Mutations in a nanobody designed against RelE

The target is the addiction module toxin RelE from an unclassified Acidobacteriota bacterium.

Target sequence: MSWTVSYTETAAKAIRKLDPQVKARVRAAIDALREDPHRGKSLQLTLKGLYSWRTGDWRILYRIEAQKIQILVITVGHRREVYDRIRELLK

Starting nanobody, numbered sequentially along the chain: EVQLAESGGGLVEPGGSLRLSCAASGRISGILLMGWGRQAPGKQRELVATISPGGGAIYVDSVKGRFTISRDNAKNTVYLQMNSLKPEDTAVYYCNALWVDEDYDFYDSWGQGTQVTVSS

A model of the two together, with the target as the first chain:
């Protein structure tokens, strides 16, 4: 069974701004999660329920909505930018 | 890889205090969260306290008001001051870190643990 994918406004906006080749890579990486969303690295502690997935220098932060059989992509960005955003949220 | 080195455990009487320390070392580009978990005999490991980079702390209800977590970001070290200890606090205490490597991949690591025993 393939999972559906949805995007936050932040994630959708970030993907639209990517160079076409990077955008294609990011979408392919997200599509790979539809077969098994637990392939990403599970975060813990106060970030429990979040997962991180990667392609090259890009990171995809997402949540698994098991009751909806849905992947919610929360943010996409360059590796340092995603780290900085999470660090800021944890302040 | 990160190494988490706990210290400060021991045997203490009820009402006593202990201070646990944990230093993180290795190829670390950043540490997002540090914390402590504990595992009593025959039970599952439970999270006890976490601390954010800015010092925001979260505690499980059973230790609020008795335990204080702090961190020294320059030394990548986390501390747990444990006051008013009870027999129910007897457990192996594990250091925990959510960190990133040089590629900014996320990891969740646990230390090897330090025994805390509260006994009259």
């Amino acid at each position: 069974m393939s999972w559906t994918v949805s995007y936050t406004e932040t994630a959708a906006k970030a993907i639209r701004k990517l160079d076409p080749q990077v955008k294609a890579r990011v979408r392919a990486a997200i599509d790979a999660l539809r077969e098994d969303p637990h392939r990403g690295k599970s975060l813990q502690l106060t970030l429990k329920g979040l997962y991180s997935w990667r392609t090259g220098d890009w990171r995809i932060l997402y949540r698994i909505e098991a009751q909806k059989i849905q992947i919610l992509v929360i943010t996409v960005g360059h590796r340092r930018e995603v780290y900085d955003r999470i660090r800021e949220l944890l302040k | 890889e990160v190494q988490l080195a706990e210290s400060g455990g021991g045997l203490v009487e009820p009402g006593g205090s202990l201070r646990l320390s944990c230093a993180a070392s290795g190829r670390i580009s950043g540490i997002l969260l540090m914390g402590w978990g504990r595992q009593a005999p025959g039970k599952q490991r439970e999270l006890v306290a976490t601390i954010s980079p800015g010092g925001g702390a979260i505690y499980v209800d059973s230790v609020k008001g008795r335990f204080t977590i702090s961190r020294d970001n320059a030394k990548n070290t986390v501390y747990l001051q444990m006051n008013s200890l009870k027999p129910e606090d007897t457990a192996v205490y594990y250091c925990n870190a959510l960190w990133v490597d040089e590629d900014y991949d996320f990891y969740d690591s646990w230390g090897q643990g330090t025994q805390v025993t509260v006994s009259s």

All structures here are computed, and every statement about binding rests on an assessment of those predicted interfaces rather than on measurement.

Trial 1 introduces P53Y in CDR2 and F106D in CDR3, and the pair is predicted to impair binding. No reliable complex emerges. Binder P53 has no consistent partner in the starting design, whereas F106 rests against target L43, S52 and I86. A charged aspartate seems ill suited to that largely nonpolar site, although the tyrosine may also contribute. The starting design remains the current lead.

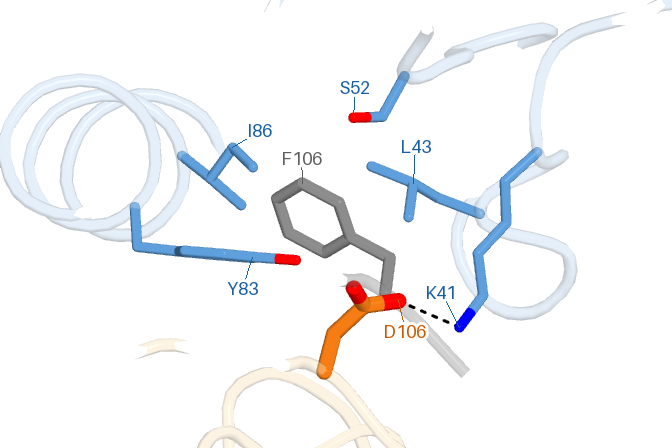
F106D near target K41, L43, S52, Y83 and I86, with the old side chain in gray, the new one in orange and target residues in blue. Only one of the repeated predictions is pictured each time, with dashes for its possible hydrogen bonds; the description keeps to bonds found in a majority of the models.

Trial 2 combines L33V in CDR1 with T50K in CDR2, and predicted affinity rises. The smaller valine gives up target L45 but keeps T46 and L90. Where the threonine lay against L45, the longer lysine donates a hydrogen bond to the backbone of target T46, which may help anchor this loop. Binder S52 also gains a bond to the backbone of target K91, while binder L47 and N96 lose L45. Both mutations enter the current lead.

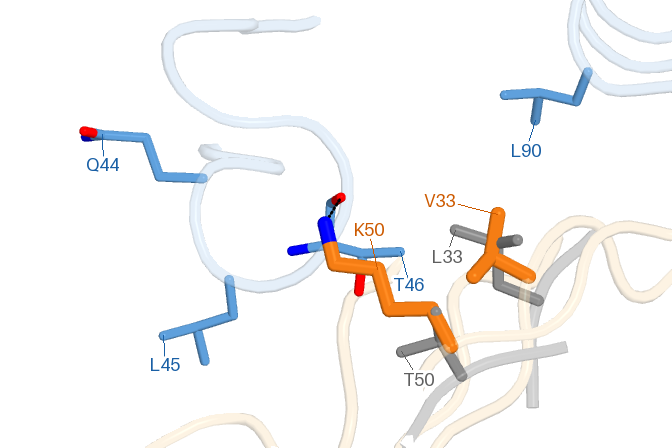
L33V and T50K with target Q44, L45, T46 and L90.

In trial 3, G30F in CDR1 and D105E in CDR3 give what is expected to be a much weaker binder, whose position on the target is uncertain. Binder G30 only grazes target Y83, while D105 forms salt bridges with R54 and R59 on the target's strands. Glutamate keeps the charge but extends it, possibly too far. The bulk of the new phenylalanine could equally be responsible.

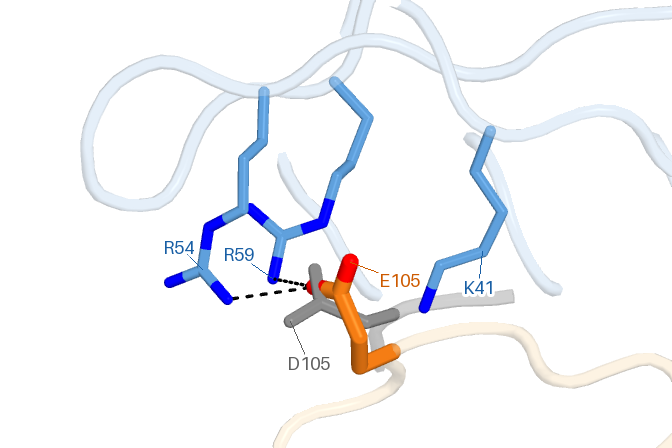
D105E beside target K41, R54 and R59.

Trial 4 makes the CDR3 mutations D103T, D105M and F106I, and predicted affinity falls sharply. The model cannot settle on a binding mode. In the current lead, D103 pairs with target R79, D105 pairs with R54 and R59, and F106 covers L43, S52, V82 and I86. Removing both acids and the aromatic ring plausibly sacrifices charge pairing and shape fit at once.

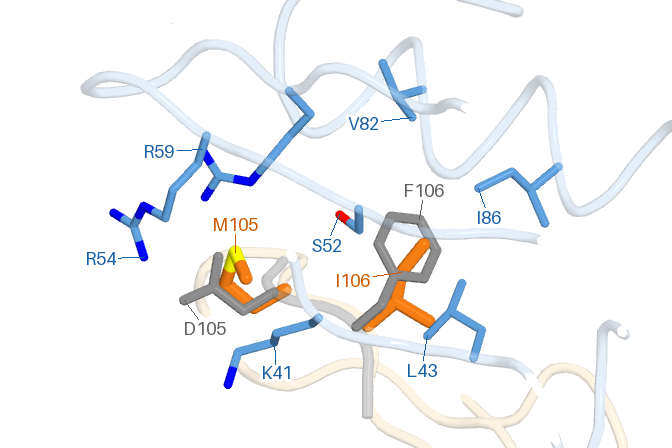
F106I and D105M among target K41, L43, S52, R54, R59, V82 and I86.

Trial 5 pairs D103E with Y104Q, again in CDR3, and is predicted to impair binding severely, leaving no dependable structure of the complex. Both original residues hydrogen-bond to target R59 through their backbones, and Y104 lies along R79, R80 and Y83 in the target helix. Glutamine lacks that broad aromatic face, a likely cost, though the longer acid at 103 may matter too.

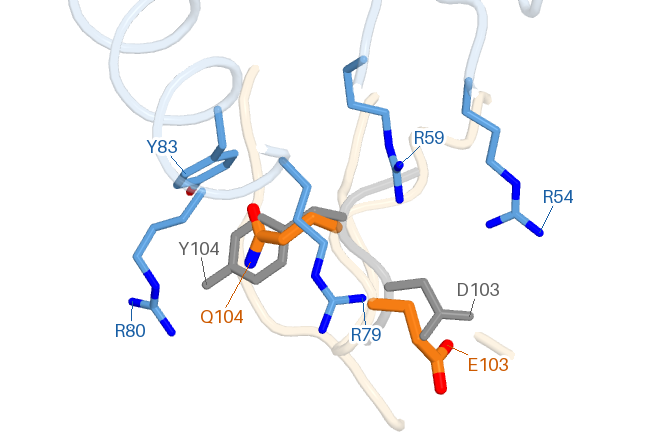
Y104Q and D103E with target R54, R59, R79, R80 and Y83.

With V33P in CDR1 and D103E and F106L in CDR3, trial 6 is expected to yield a far weaker binder. Its placement is unresolved. Proline may distort the backbone where V33 meets target T46 and L90, and glutamate lengthens the partner of R79. Leucine keeps binder position 106 hydrophobic but may not cover the surface from L43 to I86 as a ring does.

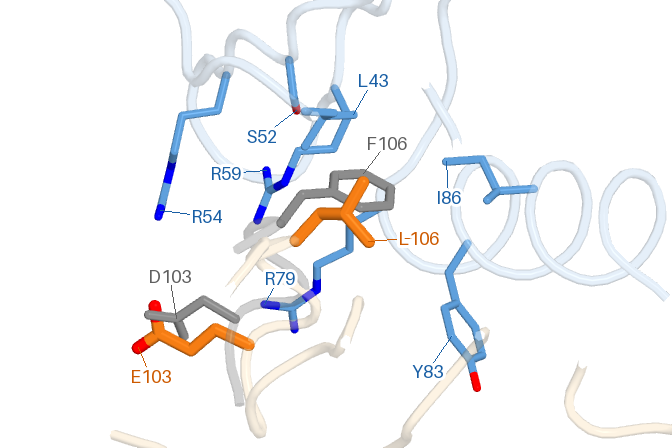
F106L and D103E near target L43, S52, R59, R79, Y83 and I86.

Trial 7 tests D108P alone in CDR3, and predicted affinity falls. The aspartate contacts target L45 and hydrogen-bonds to T46, including its backbone, whereas proline merely brushes S42. Hydrogen bonds from binder S52 to target L90 and from binder Y104 to target R59 also disappear. Proline apparently offers too little to the target loop, and its rigidity may disturb the rest of CDR3.

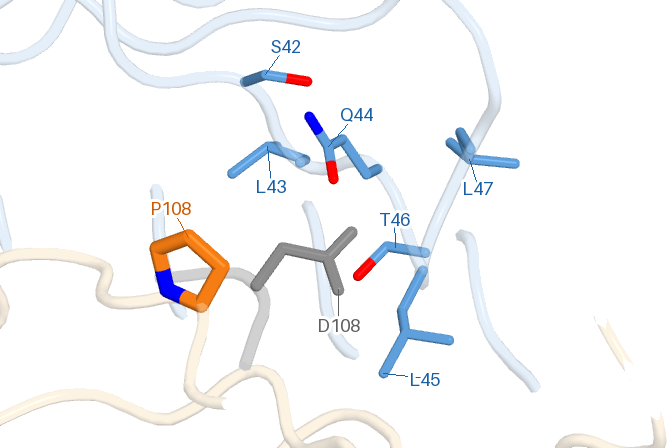
D108P against the target loop from S42 to L47.

Trial 8 brings together G56R in CDR2 with D103N and D108Y in CDR3, a set predicted to improve binding. Y108 trades the hydrogen bonds to target T46 for contact with Q44 and L45, and binder V33, K50 and N96 also engage L45. N103 loses the salt bridge to target R79 but retains its backbone bond to R59. R56 only skims target L90 and K91, which the glycine did not consistently reach. Better coverage of L45 is a plausible explanation, but no mutation can be credited individually. All three join the current lead.

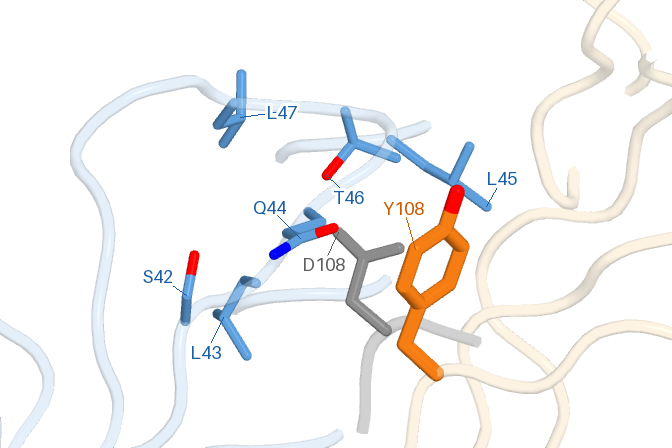
D108Y alongside target S42, L43, Q44, L45, T46 and L47.

The trial 9 variant, with S52A in CDR2 and N96D at the base of CDR3, is expected to be a weaker binder. Alanine cannot make the serine's hydrogen bond to the backbone of target K91, although binder G54 gains a backbone bond there. D96 largely withdraws from target L45, and binder K50 loses its bond to that residue. A charge beside this leucine may be unfavorable.

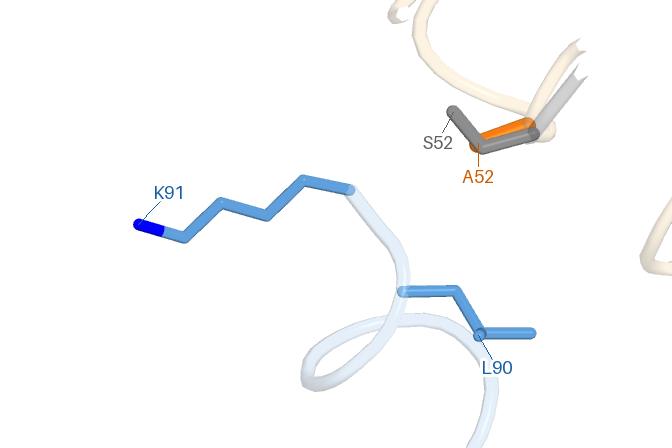
Binder S52A near target L90 and K91.

Trial 10 introduces V33A in CDR1 and S52L in CDR2, and predicted affinity rises. Alanine preserves the valine's contact with target L45. Leucine forfeits the bond to target K91 and sits only loosely near L45, T46 and L90, so that bond appears dispensable. Binder K50 shifts its hydrogen bond from the backbone of L45 to that of T46, and F106 gains target Y83. These small adjustments do not clearly explain the gain. Both mutations are carried into the current lead.

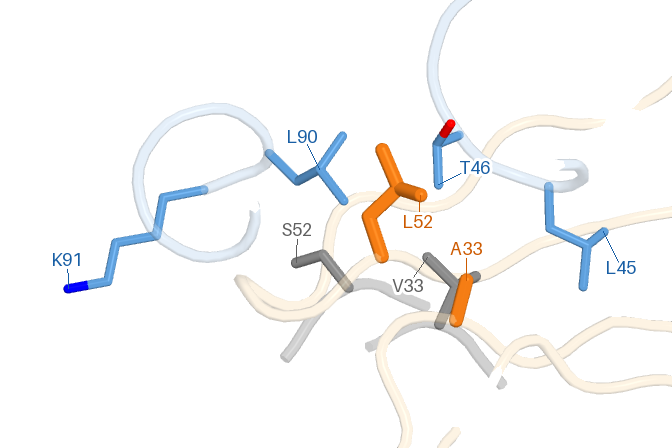
Binder S52L and V33A with target L45, T46, L90 and K91.

Trial 11 reverts one CDR2 position with K50T, which is predicted to impair binding greatly. The lysine lies against target L45 and bonds to the backbone of T46, while threonine retains only a simple contact with T46. Binder L32, A33 and L98 lose target I86, L45 and L43, respectively, and new contacts from binder L52, R56 and I58 do not compensate. This isolated change suggests that the lysine's reach matters, and supports a role for it in trial 2.

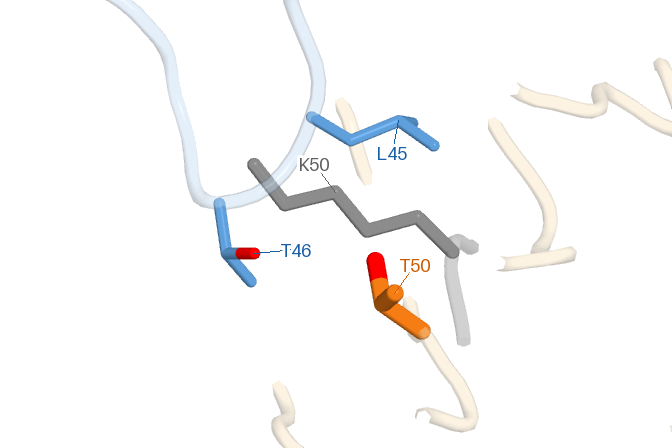
K50T beside target L45 and T46.

In trial 12, the single CDR3 mutation F106Y is predicted to improve binding. Like phenylalanine, tyrosine contacts target L43, S52, Y83 and I86, and its backbone bonds to K41. The hydroxyl makes no identified new bond, so the contacts leave the gain unexplained. Keeping the ring does distinguish it from the aspartate, isoleucine and leucine tried here, though each of those came with other mutations. Y106 becomes part of the current lead.

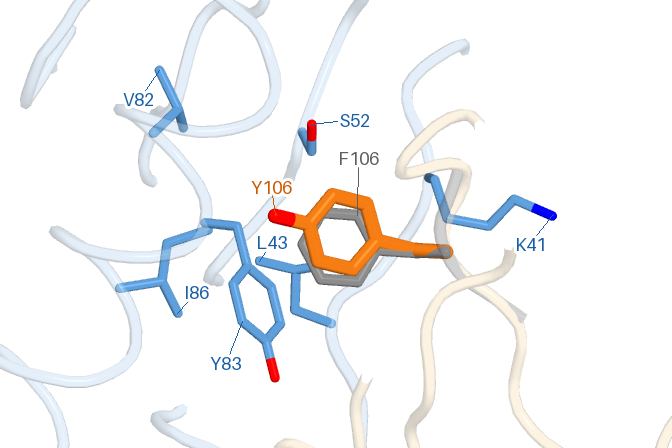
F106Y among target K41, L43, S52, V82, Y83 and I86.

Trial 13 enlarges two CDR3 residues through L98F and V100L, and predicted affinity drops steeply. No convincing docked arrangement is found. In the current lead, L98 meets target L43 and V100 meets Y83. Both replacements remain hydrophobic, so crowding at one or both sites is a reasonable inference.

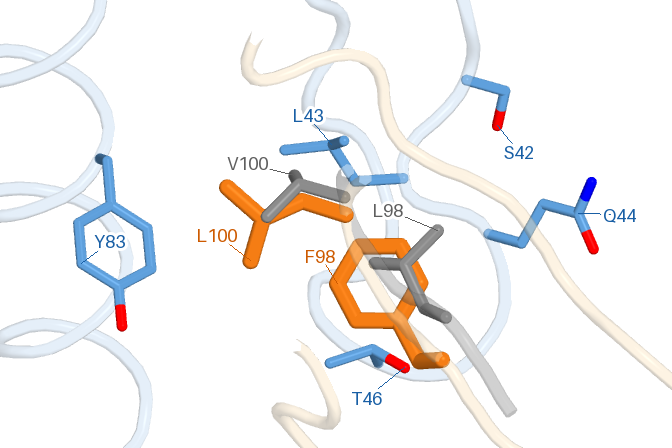
L98F and V100L with target S42, L43, Q44, T46 and Y83.

Trial 14, combining L52E in CDR2 with D105N in CDR3, is expected to produce a much weaker binder, and the complex cannot be modelled reliably. Glutamate puts a charge where the leucine loosely borders target L45, T46 and L90. Asparagine preserves the aspartate's size but cannot form its salt bridges with target R54 and R59. Either change could account for the loss.

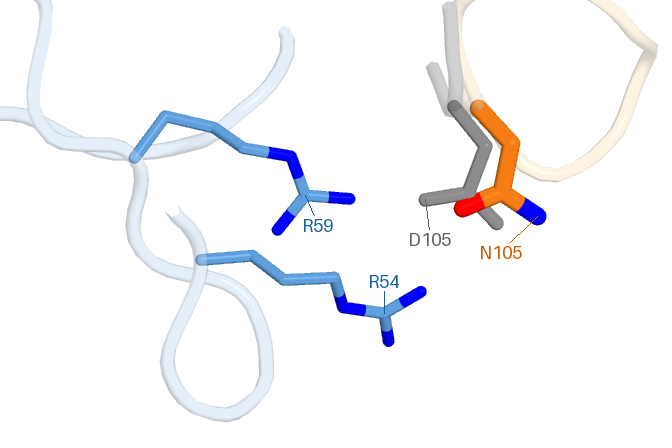
D105N near target R54 and R59, with the variant laid onto the earlier design's pose.

Trial 15 spreads L32Y, G54L and Y108G across CDR1, CDR2 and CDR3, and predicted affinity falls markedly. The binding mode is left undetermined. Binder L32 fits against target Y83, I86 and R87, where tyrosine may be too large. Leucine adds bulk where G54 just reaches target K91, and glycine removes the ring that covers Q44 and L45.

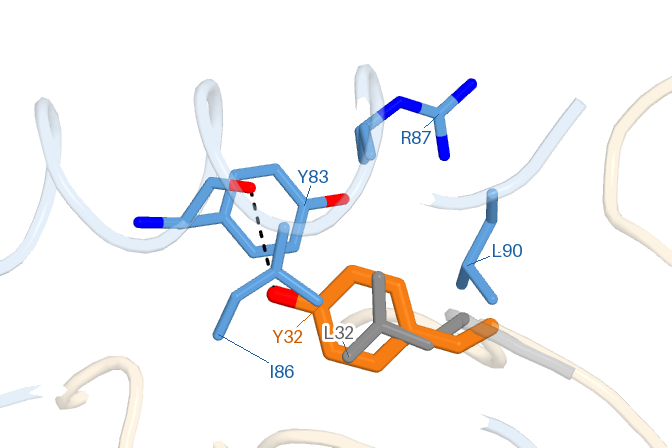
L32Y beside target Y83, I86, R87 and L90.

In trial 16, L32R in CDR1 and Y108L in CDR3 are predicted to impair binding heavily, with no trustworthy placement of the nanobody. Arginine brings positive charge to a site formed by target Y83, I86 and the likewise positive R87, probably a poor match. Leucine at binder position 108 offers less surface to target Q44 and L45 than tyrosine does.

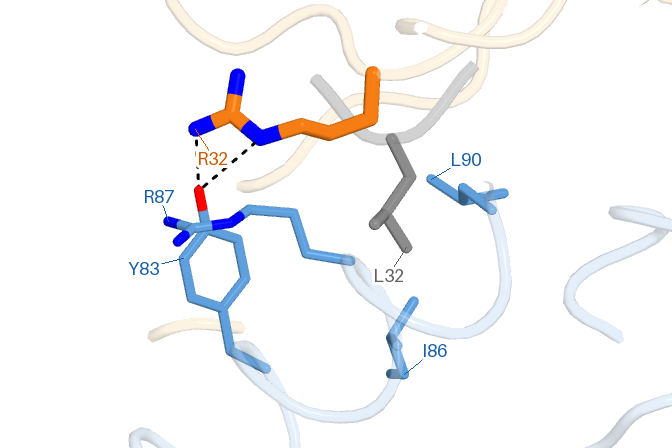
L32R beside target Y83, I86, R87 and L90.

Trial 17 couples A33G in CDR1 with Y108W in CDR3, giving what is expected to be a far weaker binder. Glycine keeps little of the alanine's contact with target L45. Tryptophan retains L45 but exchanges Q44 for a hydrogen bond to the backbone of S42. Binder L47 and N96 lose L45 as L52 and L98 gain it, and K50 moves its bond from target T46 to L45. The fit around this loop seems sensitive, although the contacts do not fully explain so large a decline.

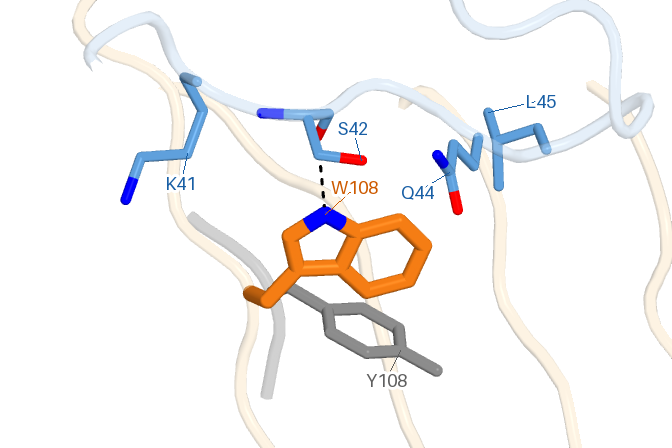
Y108W with target K41, S42, Q44 and L45.

Trial 18 places N96M and V100K in CDR3, and predicted affinity falls substantially. The nanobody adopts a different pose, in which neither new residue consistently meets the target. Previously, N96 touched target L45 and V100 touched Y83. The longer side chains may not fit, and lysine may also be repelled by the arginines near Y83.

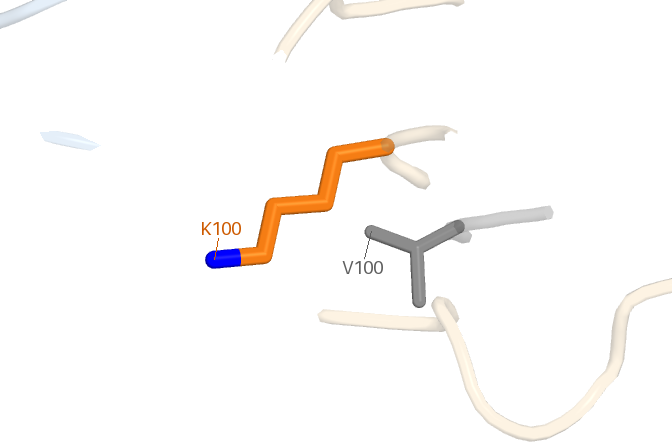
V100K, with the old binder laid onto the new pose and no target residue close enough to be drawn.

Trial 19 combines P53K in CDR2 with D105G and Y108D in CDR3, and is predicted to impair binding strongly. Lysine loosens the proline's contact with target L90, and glycine abolishes the salt bridges to R54 and R59. D108 gains a salt bridge with target K41 but abandons Q44 and L45. Binder L32 shifts from Y83, I86 and R87 to L90. The new charge pair evidently cannot offset these losses.

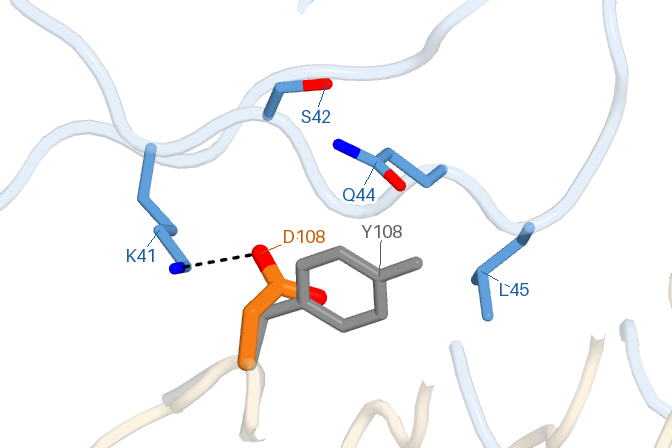
Y108D near target K41, S42, Q44 and L45.

The best design overall is the trial 12 variant, carrying L33A, T50K, S52L, G56R, D103N, F106Y and D108Y. It has a confidently modelled interface and is expected to be a much stronger binder than the starting nanobody.

Final sequence: EVQLAESGGGLVEPGGSLRLSCAASGRISGILAMGWGRQAPGKQRELVAKILPGGRAIYVDSVKGRFTISRDNAKNTVYLQMNSLKPEDTAVYYCNALWVDENYDYYYSWGQGTQVTVSS

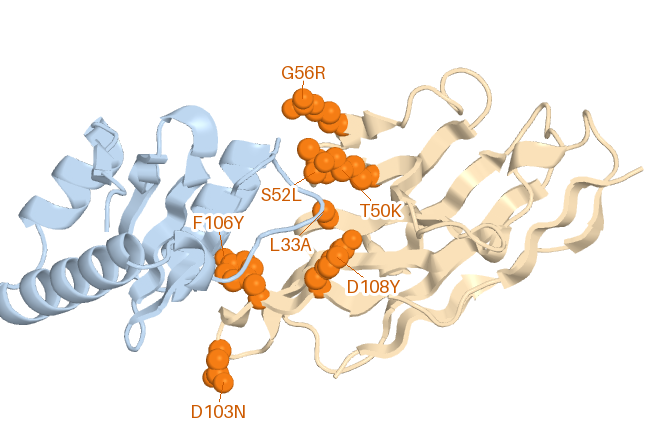
The whole final complex, with the target in pale blue, the binder in pale orange and side chains that differ from the start as orange spheres.

The predictions favor a binder that spans the target's K41 to T46 loop, its R54 and R59 strand surface, and the helix from R79 to L90. At the loop, they favor surrounding target L45 with a small side chain at binder position 33, L47, N96 and a tyrosine at 108, with a lysine at 50 reaching the backbone of target T46. Binder position 106 appears to need an aromatic ring, preferably tyrosine, between target L43 and the helix. The helix itself is best met by binder Y104 and the compact nonpolar L32, P53 and V100. Target R54 and R59 appear to want an aspartate at binder position 105, whereas a neutral asparagine is accommodated at 103.

The predictions disfavor shortening binder K50 to threonine or placing proline at 108, each tested alone. More tentatively, because the mutations came in groups, they argue against replacing D105, removing the rings at 104, 106 or 108, enlarging residues 32, 98 or 100, and introducing charge beside the target's hydrophobic patches.